# Binding a small protein to a phosphopantetheinyl transferase

The target was a 4'-phosphopantetheinyl transferase superfamily protein from Oxalicibacterium solurbis, or possibly one domain of it: MNWLGPEELARHATFMRPRRQRQFLIGRILLRFAAGRLLGVDPASIMLTERKNDAPFLRNVPSSLGYSVSHSGPWVACAVSRKVALGLDVEMRDASRDVMALAEAVFDTDECALLNAKEGMLQITAFYERWSMREAAFKLAARGYQDGRHFSFFPHPKISMVLCSAQPLDETFFHDCTEEEGDGPFSVQ

The starting design was a 63-residue minibinder: MRRLFAALGAIGVILAELDGDDEPKIKLIIIDPEGRIIVLDTSDLSPEERREVEEFVEELRRR

Backbone model:
């Protein structure tokens, strides 16, 4: 019935703004949905522990499960994988922001020079892509993996989204995921 | 049941746009082994796959 557990409800109660409260709830519901469908378990049965300043911990799932949740404005996103660690960042772009001032505080000189060579919405979009790459990589590093492959997405005109994965998919990894549907080889072994 | 999430189990992203009281708009983004990106909306799903997404939508309605 109710998918959310006691730690999610307790953390939900700490947010002061209704919009933030709803983003948090939807993010947790989306995570439980995605993980539950991937693993073939009831979303409500997933045991979730909230962590201060970190992604939630799912206690009763395979340790190989990769997941990351991100939100920005009205957007909530969840990335999942059976076998690869993930970091995900979504950003609703704000064209009124002084992105070069932010870039100078965070990015190195070469990155700032590349951004400064752009103008208008091209500069804004490039800033948010670079920002999201760093945020997604940071989330992946928090799981103990440093060298990730980045995937940039523009699924809507107003948002940038970047996924960082611990390793690229290969045919063996993809095959293992699909074999769980019972499409395996004969058992004469 | 169709194993939509087996394909997502490789690497998949679910993106939801919250639009007030309206049903959320869902996109599924699948990354194949070569890093190619396949974007699906709910109209690309089989009836069984759409029902699975509907469970998520029903839980949202309880909020």
């Amino acid at each position: 019935m109710n998918w959310l557990g006691p730690e999610e409800l307790a953390r939900h109660a700490t947010f002061m703004r209704p919009r933030r409260q709803r983003q948090f709830l939807i993010g947790r519901i989306l995570l439980r949905f995605a993980a539950g469908r991937l693993l073939g378990v009831d979303p409500a049965s997933i045991m979730l522990t909230e962590r201060k300043n970190d992604a939630p911990f799912l206690r009763n799932v395979p340790s190989s499960l990769g997941y990351s949740v991100s939100h920005s404005g009205p957007w909530v996103a969840c990335a999942v994988s059976r076998k690869v660690a993930l970091g995900l960042d979504v950003e609703m772009r704000d064209a009124s922001r002084d992105v070069m001032a932010l870039a100078e505080a965070v990015f190195d000189t070469d990155e700032c020079a590349l951004l400064n060579a752009k103008e208008g919405m091209l500069q804004i979009t490039a800033f948010y892509e670079r920002w999201s790459m760093r945020e997604a990589a940071f989330k992946l590093a928090a799981r103990g993996y440093q060298d990730g492959r980045h995937f940039s997405f523009f699924p809507h005109p107003k948002i940038s989204m970047v996924l960082c994965s611990a390793q690229p998919l290969d045919e063996t990894f993809f095959h293992d995921c699909t074999e769980e549907e019972g499409d395996g080889p004969f058992s004469v072994q | 049941m169709r194993r939509l999430f087996a394909a997502l189990g490789a690497i998949g992203v679910i993106l939801a746009e919250l639009d007030g009281d309206d049903e959320p708009k869902i996109k599924l983004i699948i990354i194949d082994p070569e890093g190619r990106i396949i974007v699906l909306d709910t109209s690309d799903l089989s009836p069984e796959e759409r029902r699975e997404v509907e469970e998520f939508v029903e839980e949202l309605r309880r909020r």

The site combined a β-sheet with a neighboring helix. The binder's first strand paired with target V76, C78 and V80 through backbone hydrogen bonds. Its second and third strands covered target F151 and F153, while its second helix lay against the target helix bearing I26, I29, L30, F33 and R37.

All structures and outcomes here were computed from a structural model and, though plausible, have not been checked by experiment. Each variant was made from the best design so far, called the parent.

## The strands and their flanking contacts

The first change was I31→S, in the binder's second strand, where isoleucine had rested against target F151 and F153. The result was a large predicted loss, and the starting design remained the parent. The variant had no reliable bound position. Serine is small and polar, so it probably could not replace the nonpolar surface that isoleucine offered the aromatic rings.

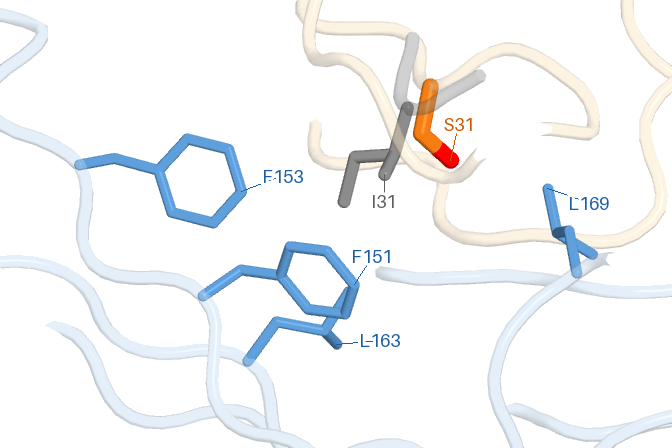
Binder I31→S is overlaid on the parent's pose near target F151 and F153, with the old side chain gray, the new one orange and target residues blue. Each close-up shows one of several predicted models, with close polar atoms joined by dashes; the description keeps to bonds found in a majority of the models.

I14→A altered the middle of the binder's first strand. The isoleucine had touched target L30, F33 and A34, while its backbone paired with target C78. This change was predicted to weaken binding greatly and was dropped. No dependable complex emerged. Alanine can make the same backbone bonds, which suggests that strand pairing needed the support of a side chain reaching the target helix.

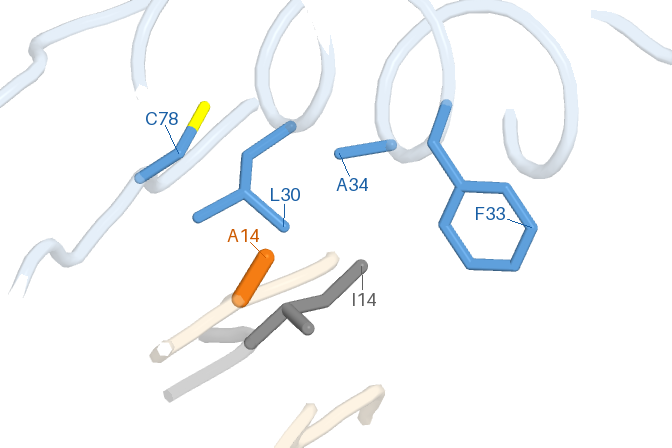
Binder I14→A is shown with target L30, F33, A34 and C78.

In L18→K + E52→R, one change replaced a loop leucine that touched target I26 and P74, and the other a helix glutamate beside target R37. A large predicted loss left the parent in place. The binder's placement became uncertain, and either change could have been responsible: lysine brought charge to a nonpolar patch, while arginine may have repelled target R37.

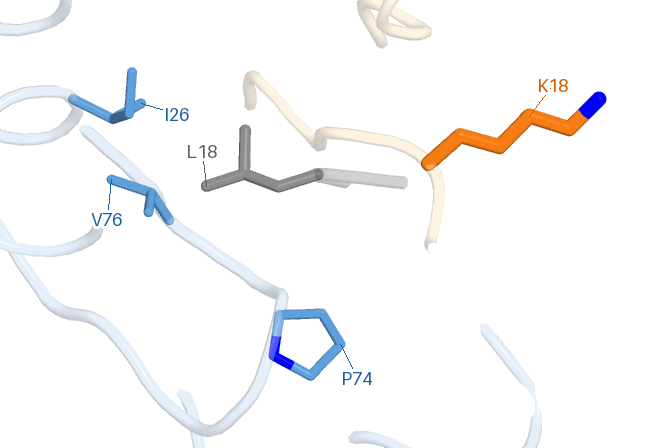
Binder L18→K is overlaid on the parent's pose beside target I26, P74 and V76.

The next variant was L15→M + E59→M. Binder L15 had nestled among target W75, A77, P155 and I159, while binder E59 had touched target W3 and I29 and hydrogen-bonded to the W3 backbone. The pair was predicted to weaken binding and was set aside. Its contacts could not be assigned with confidence. Methionine is a poor substitute for glutamate as a hydrogen-bond acceptor, and it may also have fitted the leucine pocket less well.

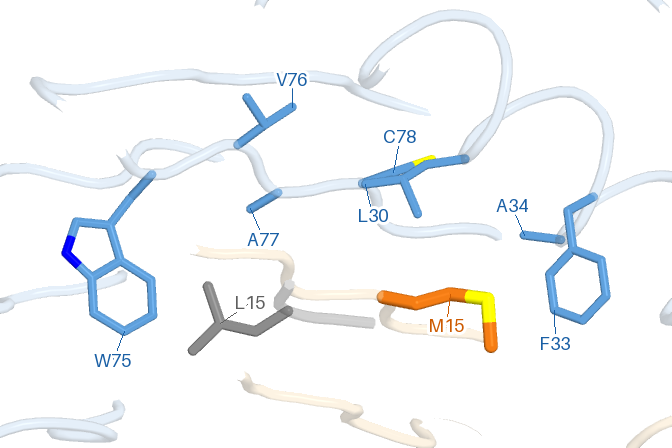
Binder L15→M is shown with target W75, V76, A77 and C78 and the nearby L30, F33 and A34.

I11→T + V13→A changed neighboring side chains on one face of the first strand. Binder I11 had contacted target V84, L86, L163 and L169, and binder V13 had contacted target A79 and M161. Predicted binding fell sharply, so neither change was kept. The variant found no well-defined position, plausibly because an added hydroxyl group and a shortened side chain together spoiled the fit to a hydrophobic surface.

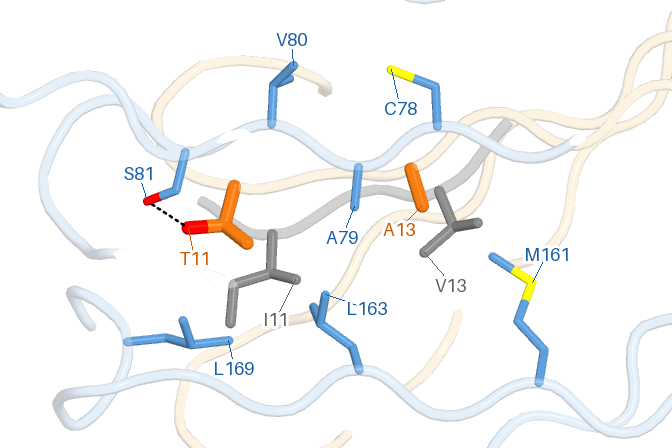
Binder I11→T + V13→A appears among target A79, M161, L163 and L169.

L15→V + L18→F replaced the binder leucine among target W75, A77, P155 and I159 and the one beside target I26 and P74. The predicted loss was large, and the parent stood. No trustworthy arrangement was obtained, although both replacements were hydrophobic. Shape therefore seemed to matter: valine may have been too short, phenylalanine too bulky, or both.

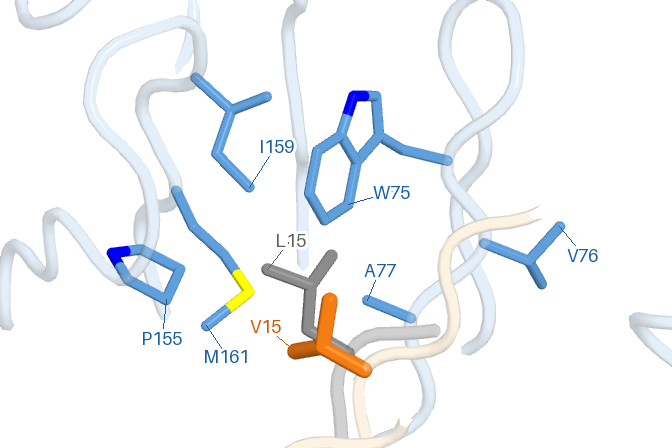
Binder L15→V is shown near target W75, A77, P155, I159 and M161.

A16→L + E52→Y involved a binder alanine whose backbone paired with target V76 and the glutamate lying against target R37. This variant gave a predicted loss and was discarded. Its bound position was unresolved. Tyrosine removed a negative charge near the arginine, and leucine added bulk to the strand, but this variant alone could not separate their effects.

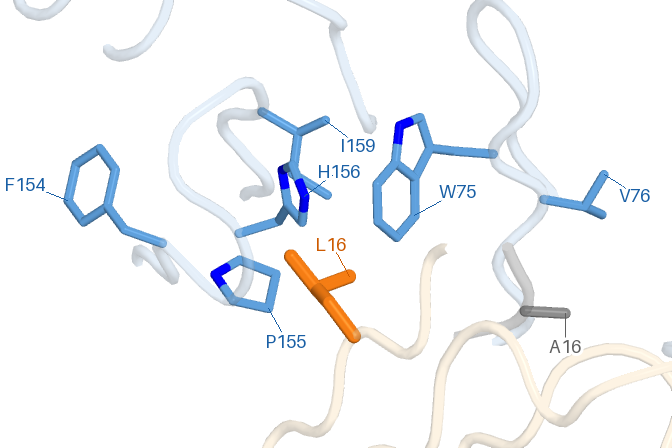
Binder A16→L is overlaid on the parent's pose with target W75, V76, P155 and I159.

A16→L + V39→I combined the same change opposite target V76 with one in the binder's third strand, where valine had made no consistent target contact. The pair was predicted to strengthen binding, and the variant became the parent. Binder L16 kept the backbone bond and reached target L30, while binder I39 met target P155. Added nonpolar contact probably helped, though neither change could be credited alone. Since leucine was acceptable here, E52→Y became the likelier cause of the preceding loss.

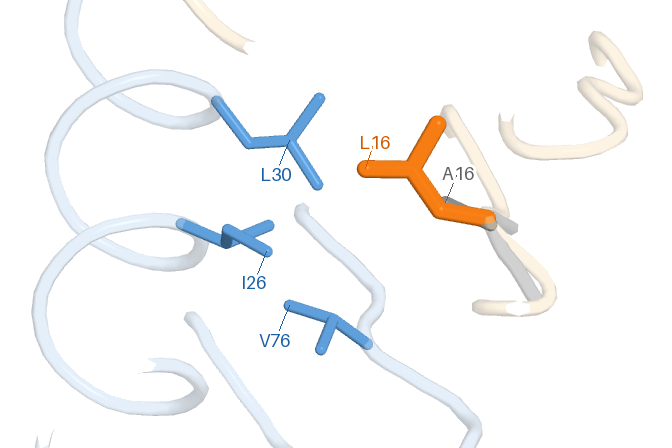
Binder A16→L is shown beside target I26, L30 and V76.

## The first helix and the sheet contacts

In R2→H + P33→W, the binder's arginine had lacked a regular target partner, whereas its loop proline had touched target D170, E171 and F174 in the current parent. A predicted loss followed, and the variant was dropped. Binder H2 only grazed target R37, and binder W33 lay against target K83. The binder also shifted, separating its I31 from target F151 and its I39 from target P155. Exchanging a compact, rigid proline for a large ring may have displaced the neighboring strands.

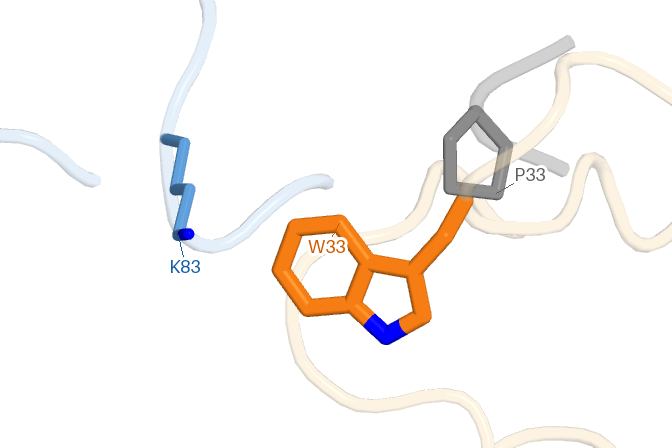
Binder P33→W is shown near target K83, with the parent overlaid on the new pose.

L15→I + I37→K changed the binder leucine that now touched target W75, P155, I159 and M161, along with a third-strand isoleucine resting on target F153. Binding was predicted to be much weaker, so the parent was retained. The variant could not be placed reliably. Lysine's charge probably suited the aromatic patch poorly, and isoleucine, which branches closer to the backbone than leucine, may have fitted position 15 badly.

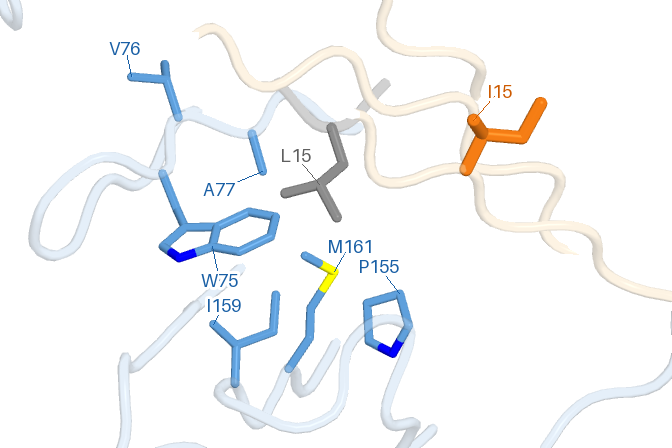
Binder L15→I is overlaid on the parent's pose among target W75, P155, I159 and M161.

R2→E reversed the charge at a position in the binder's first helix that had no lasting target contact. This brought a predicted gain and was carried forward. Binder E2 formed a salt bridge with target R82, although binder I39 lost touch with target P155. The likely benefit was electrostatic, as an attraction replaced a possible repulsion between arginines.

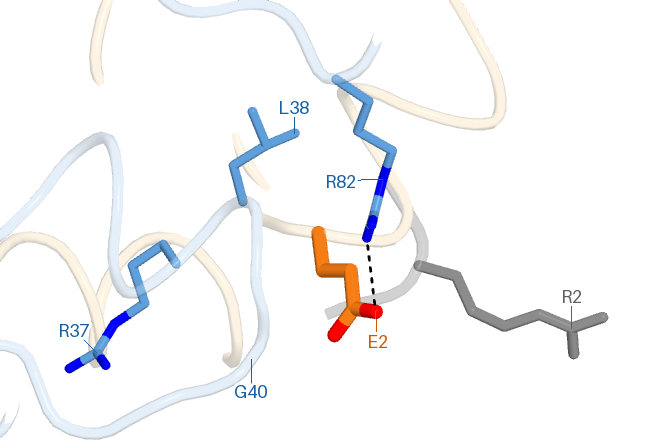
Binder R2→E is shown with target R37, L38 and R82, with the parent overlaid on the new pose.

Next came E2→Q + I37→L, at the binder residues contacting target R82 and F153, respectively. The outcome was a large predicted loss, and neither change survived. No convincing complex remained. Neutral glutamine could not keep the salt bridge, but earlier parents had adopted a defined position without it, so the altered branching at position 37 may also have contributed.

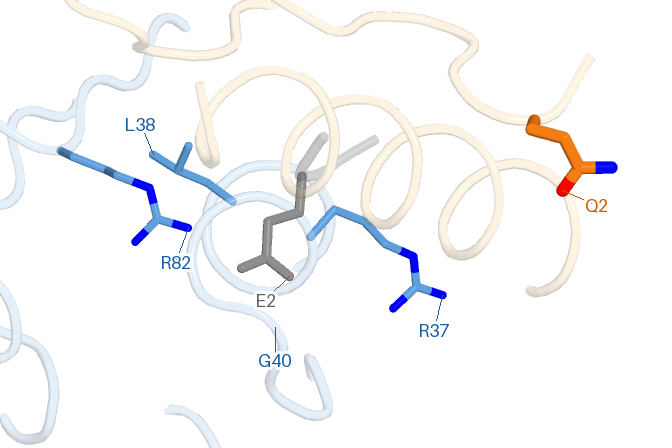
Binder E2→Q is overlaid on the parent's pose near target R37, L38 and R82.

## The binder's C-terminus and nearby surfaces

R63→K changed the binder's last residue, which had hydrogen-bonded to target N2 and touched target L4 and I29. It was predicted to weaken binding and was not kept. Lysine made no persistent target contact, binder E59 came away from target W3, and binder M1 left target R37. Contacts gained between binder A10 and target F174, and between binder I39 and target P155, did not compensate. Positive charge alone apparently could not replace arginine's reach and hydrogen-bonding geometry.

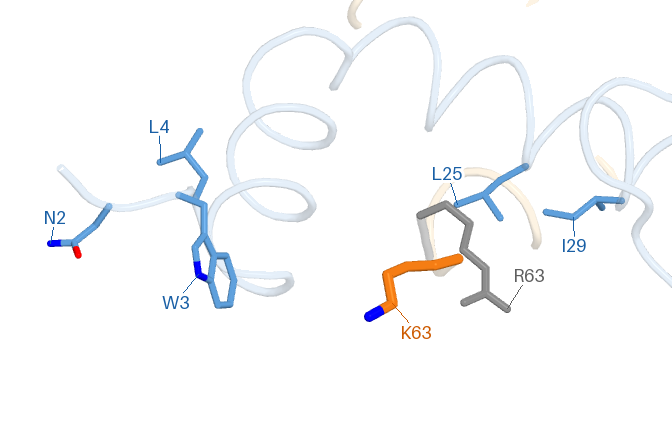
Binder R63→K is shown with target N2, W3, L4, L25 and I29.

L28→F + R63→I replaced a second-strand leucine with no regular target contact and the same terminal arginine beside target N2, L4 and I29. A predicted gain made this variant the parent. Binder I63 settled against target L25, I26 and I29, while binder F28 still had no consistent partner. Elsewhere, binder K27 hydrogen-bonded to the backbone of target P155, binder I39 regained that proline, and binder L15 touched target M161. A backbone bond from binder G20 to target R22 disappeared. Isoleucine plausibly suited the nonpolar helix face, but phenylalanine could have helped indirectly by adjusting the binder's sheet.

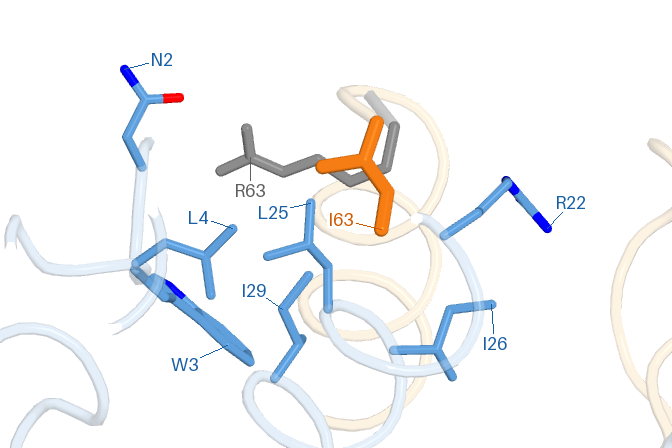
Binder R63→I is shown near target N2, L4, L25, I26 and I29.

L15→R + L18→K returned to the binder leucines, the first contacting target W75, P155, I159 and M161 and the second target I26, P74 and V76. The pair was predicted to weaken binding severely, leaving the parent unchanged. No clear binding arrangement was found. Burying charged groups in these nonpolar sites would probably have stripped them of water without supplying an opposite charge.

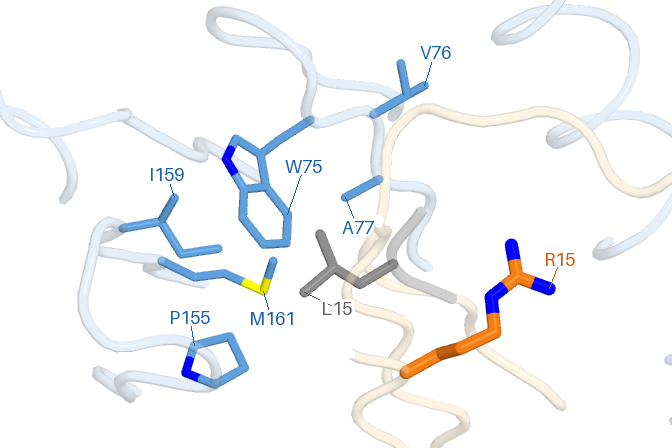
Binder L15→R is overlaid on the parent's pose among target W75, P155, I159 and M161.

In V53→Y + I63→V, the valine of the binder's second helix had only brushed target F33, while the terminal isoleucine had covered target L25, I26 and I29. The variant was discarded after a large predicted loss. Binder Y53 still made only marginal contact with target F33. Binder V63 kept target L25 and I29 and gained a backbone hydrogen bond to target R22, but no longer reached I26. The binder shifted, its I11 leaving target V84 and its K27 losing the bond to target P155. Tyrosine's bulk, valine's shorter reach, or both may have caused the movement.

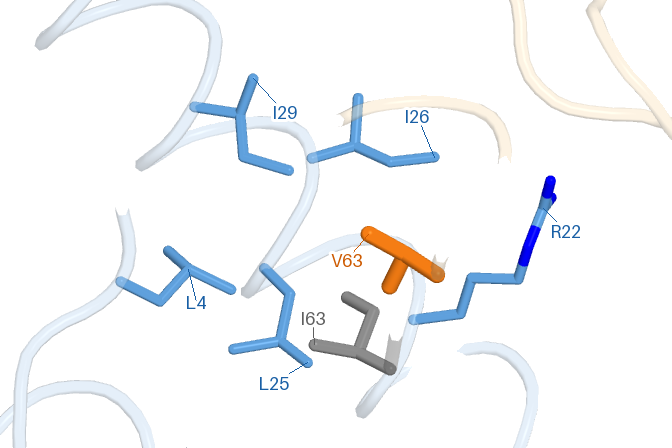
Binder I63→V is shown beside target R22, L25, I26 and I29.

## The whole interface

The best design carried R2→E + A16→L + L28→F + V39→I + R63→I, a large predicted gain over the start with a confidently modelled interface. Its sequence was: MERLFAALGAIGVILLELDGDDEPKIKFIIIDPEGRIIILDTSDLSPEERREVEEFVEELRRI

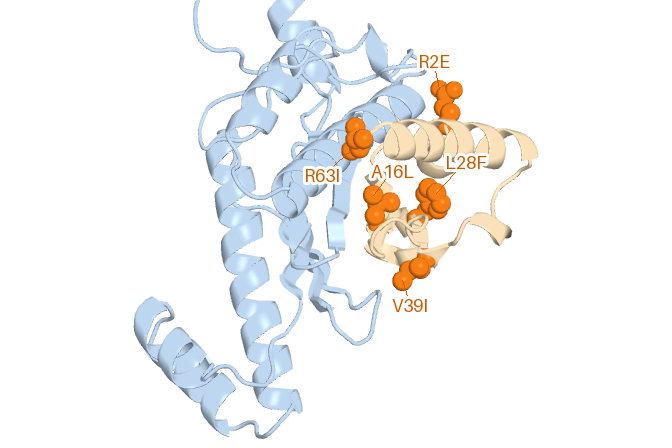
The final complex shows the target in pale blue, the binder in pale orange and the side chains that differ from the start as orange spheres.

The predictions favored a binder strand paired with target V76, C78 and V80 and lined with closely fitting hydrophobic side chains. Binder I11, V13 and L15 covered nonpolar surfaces on one side, while I14, L16 and L18 met the target helix on the other. Binder isoleucines 29, 31, 37 and 39 covered the patch formed by target F151, F153 and P155. Binder F56, L60 and I63 extended the nonpolar contact along the target helix.

Around this core, the predictions favored polar groups with specific partners: binder E2 with target R82, binder E52 with target R37, and binder E59 and K27 with the backbones of target W3 and P155, respectively. Among the retained changes, only R2→E was tested alone.

The predictions disfavored shrinking binder I14 or I31 and placing lysine at position 63. Paired changes also argued, less directly, against charge in the hydrophobic patches, any of the tested replacements for binder L15, removal of the interface glutamates, and bulky rings at binder positions 33 and 53.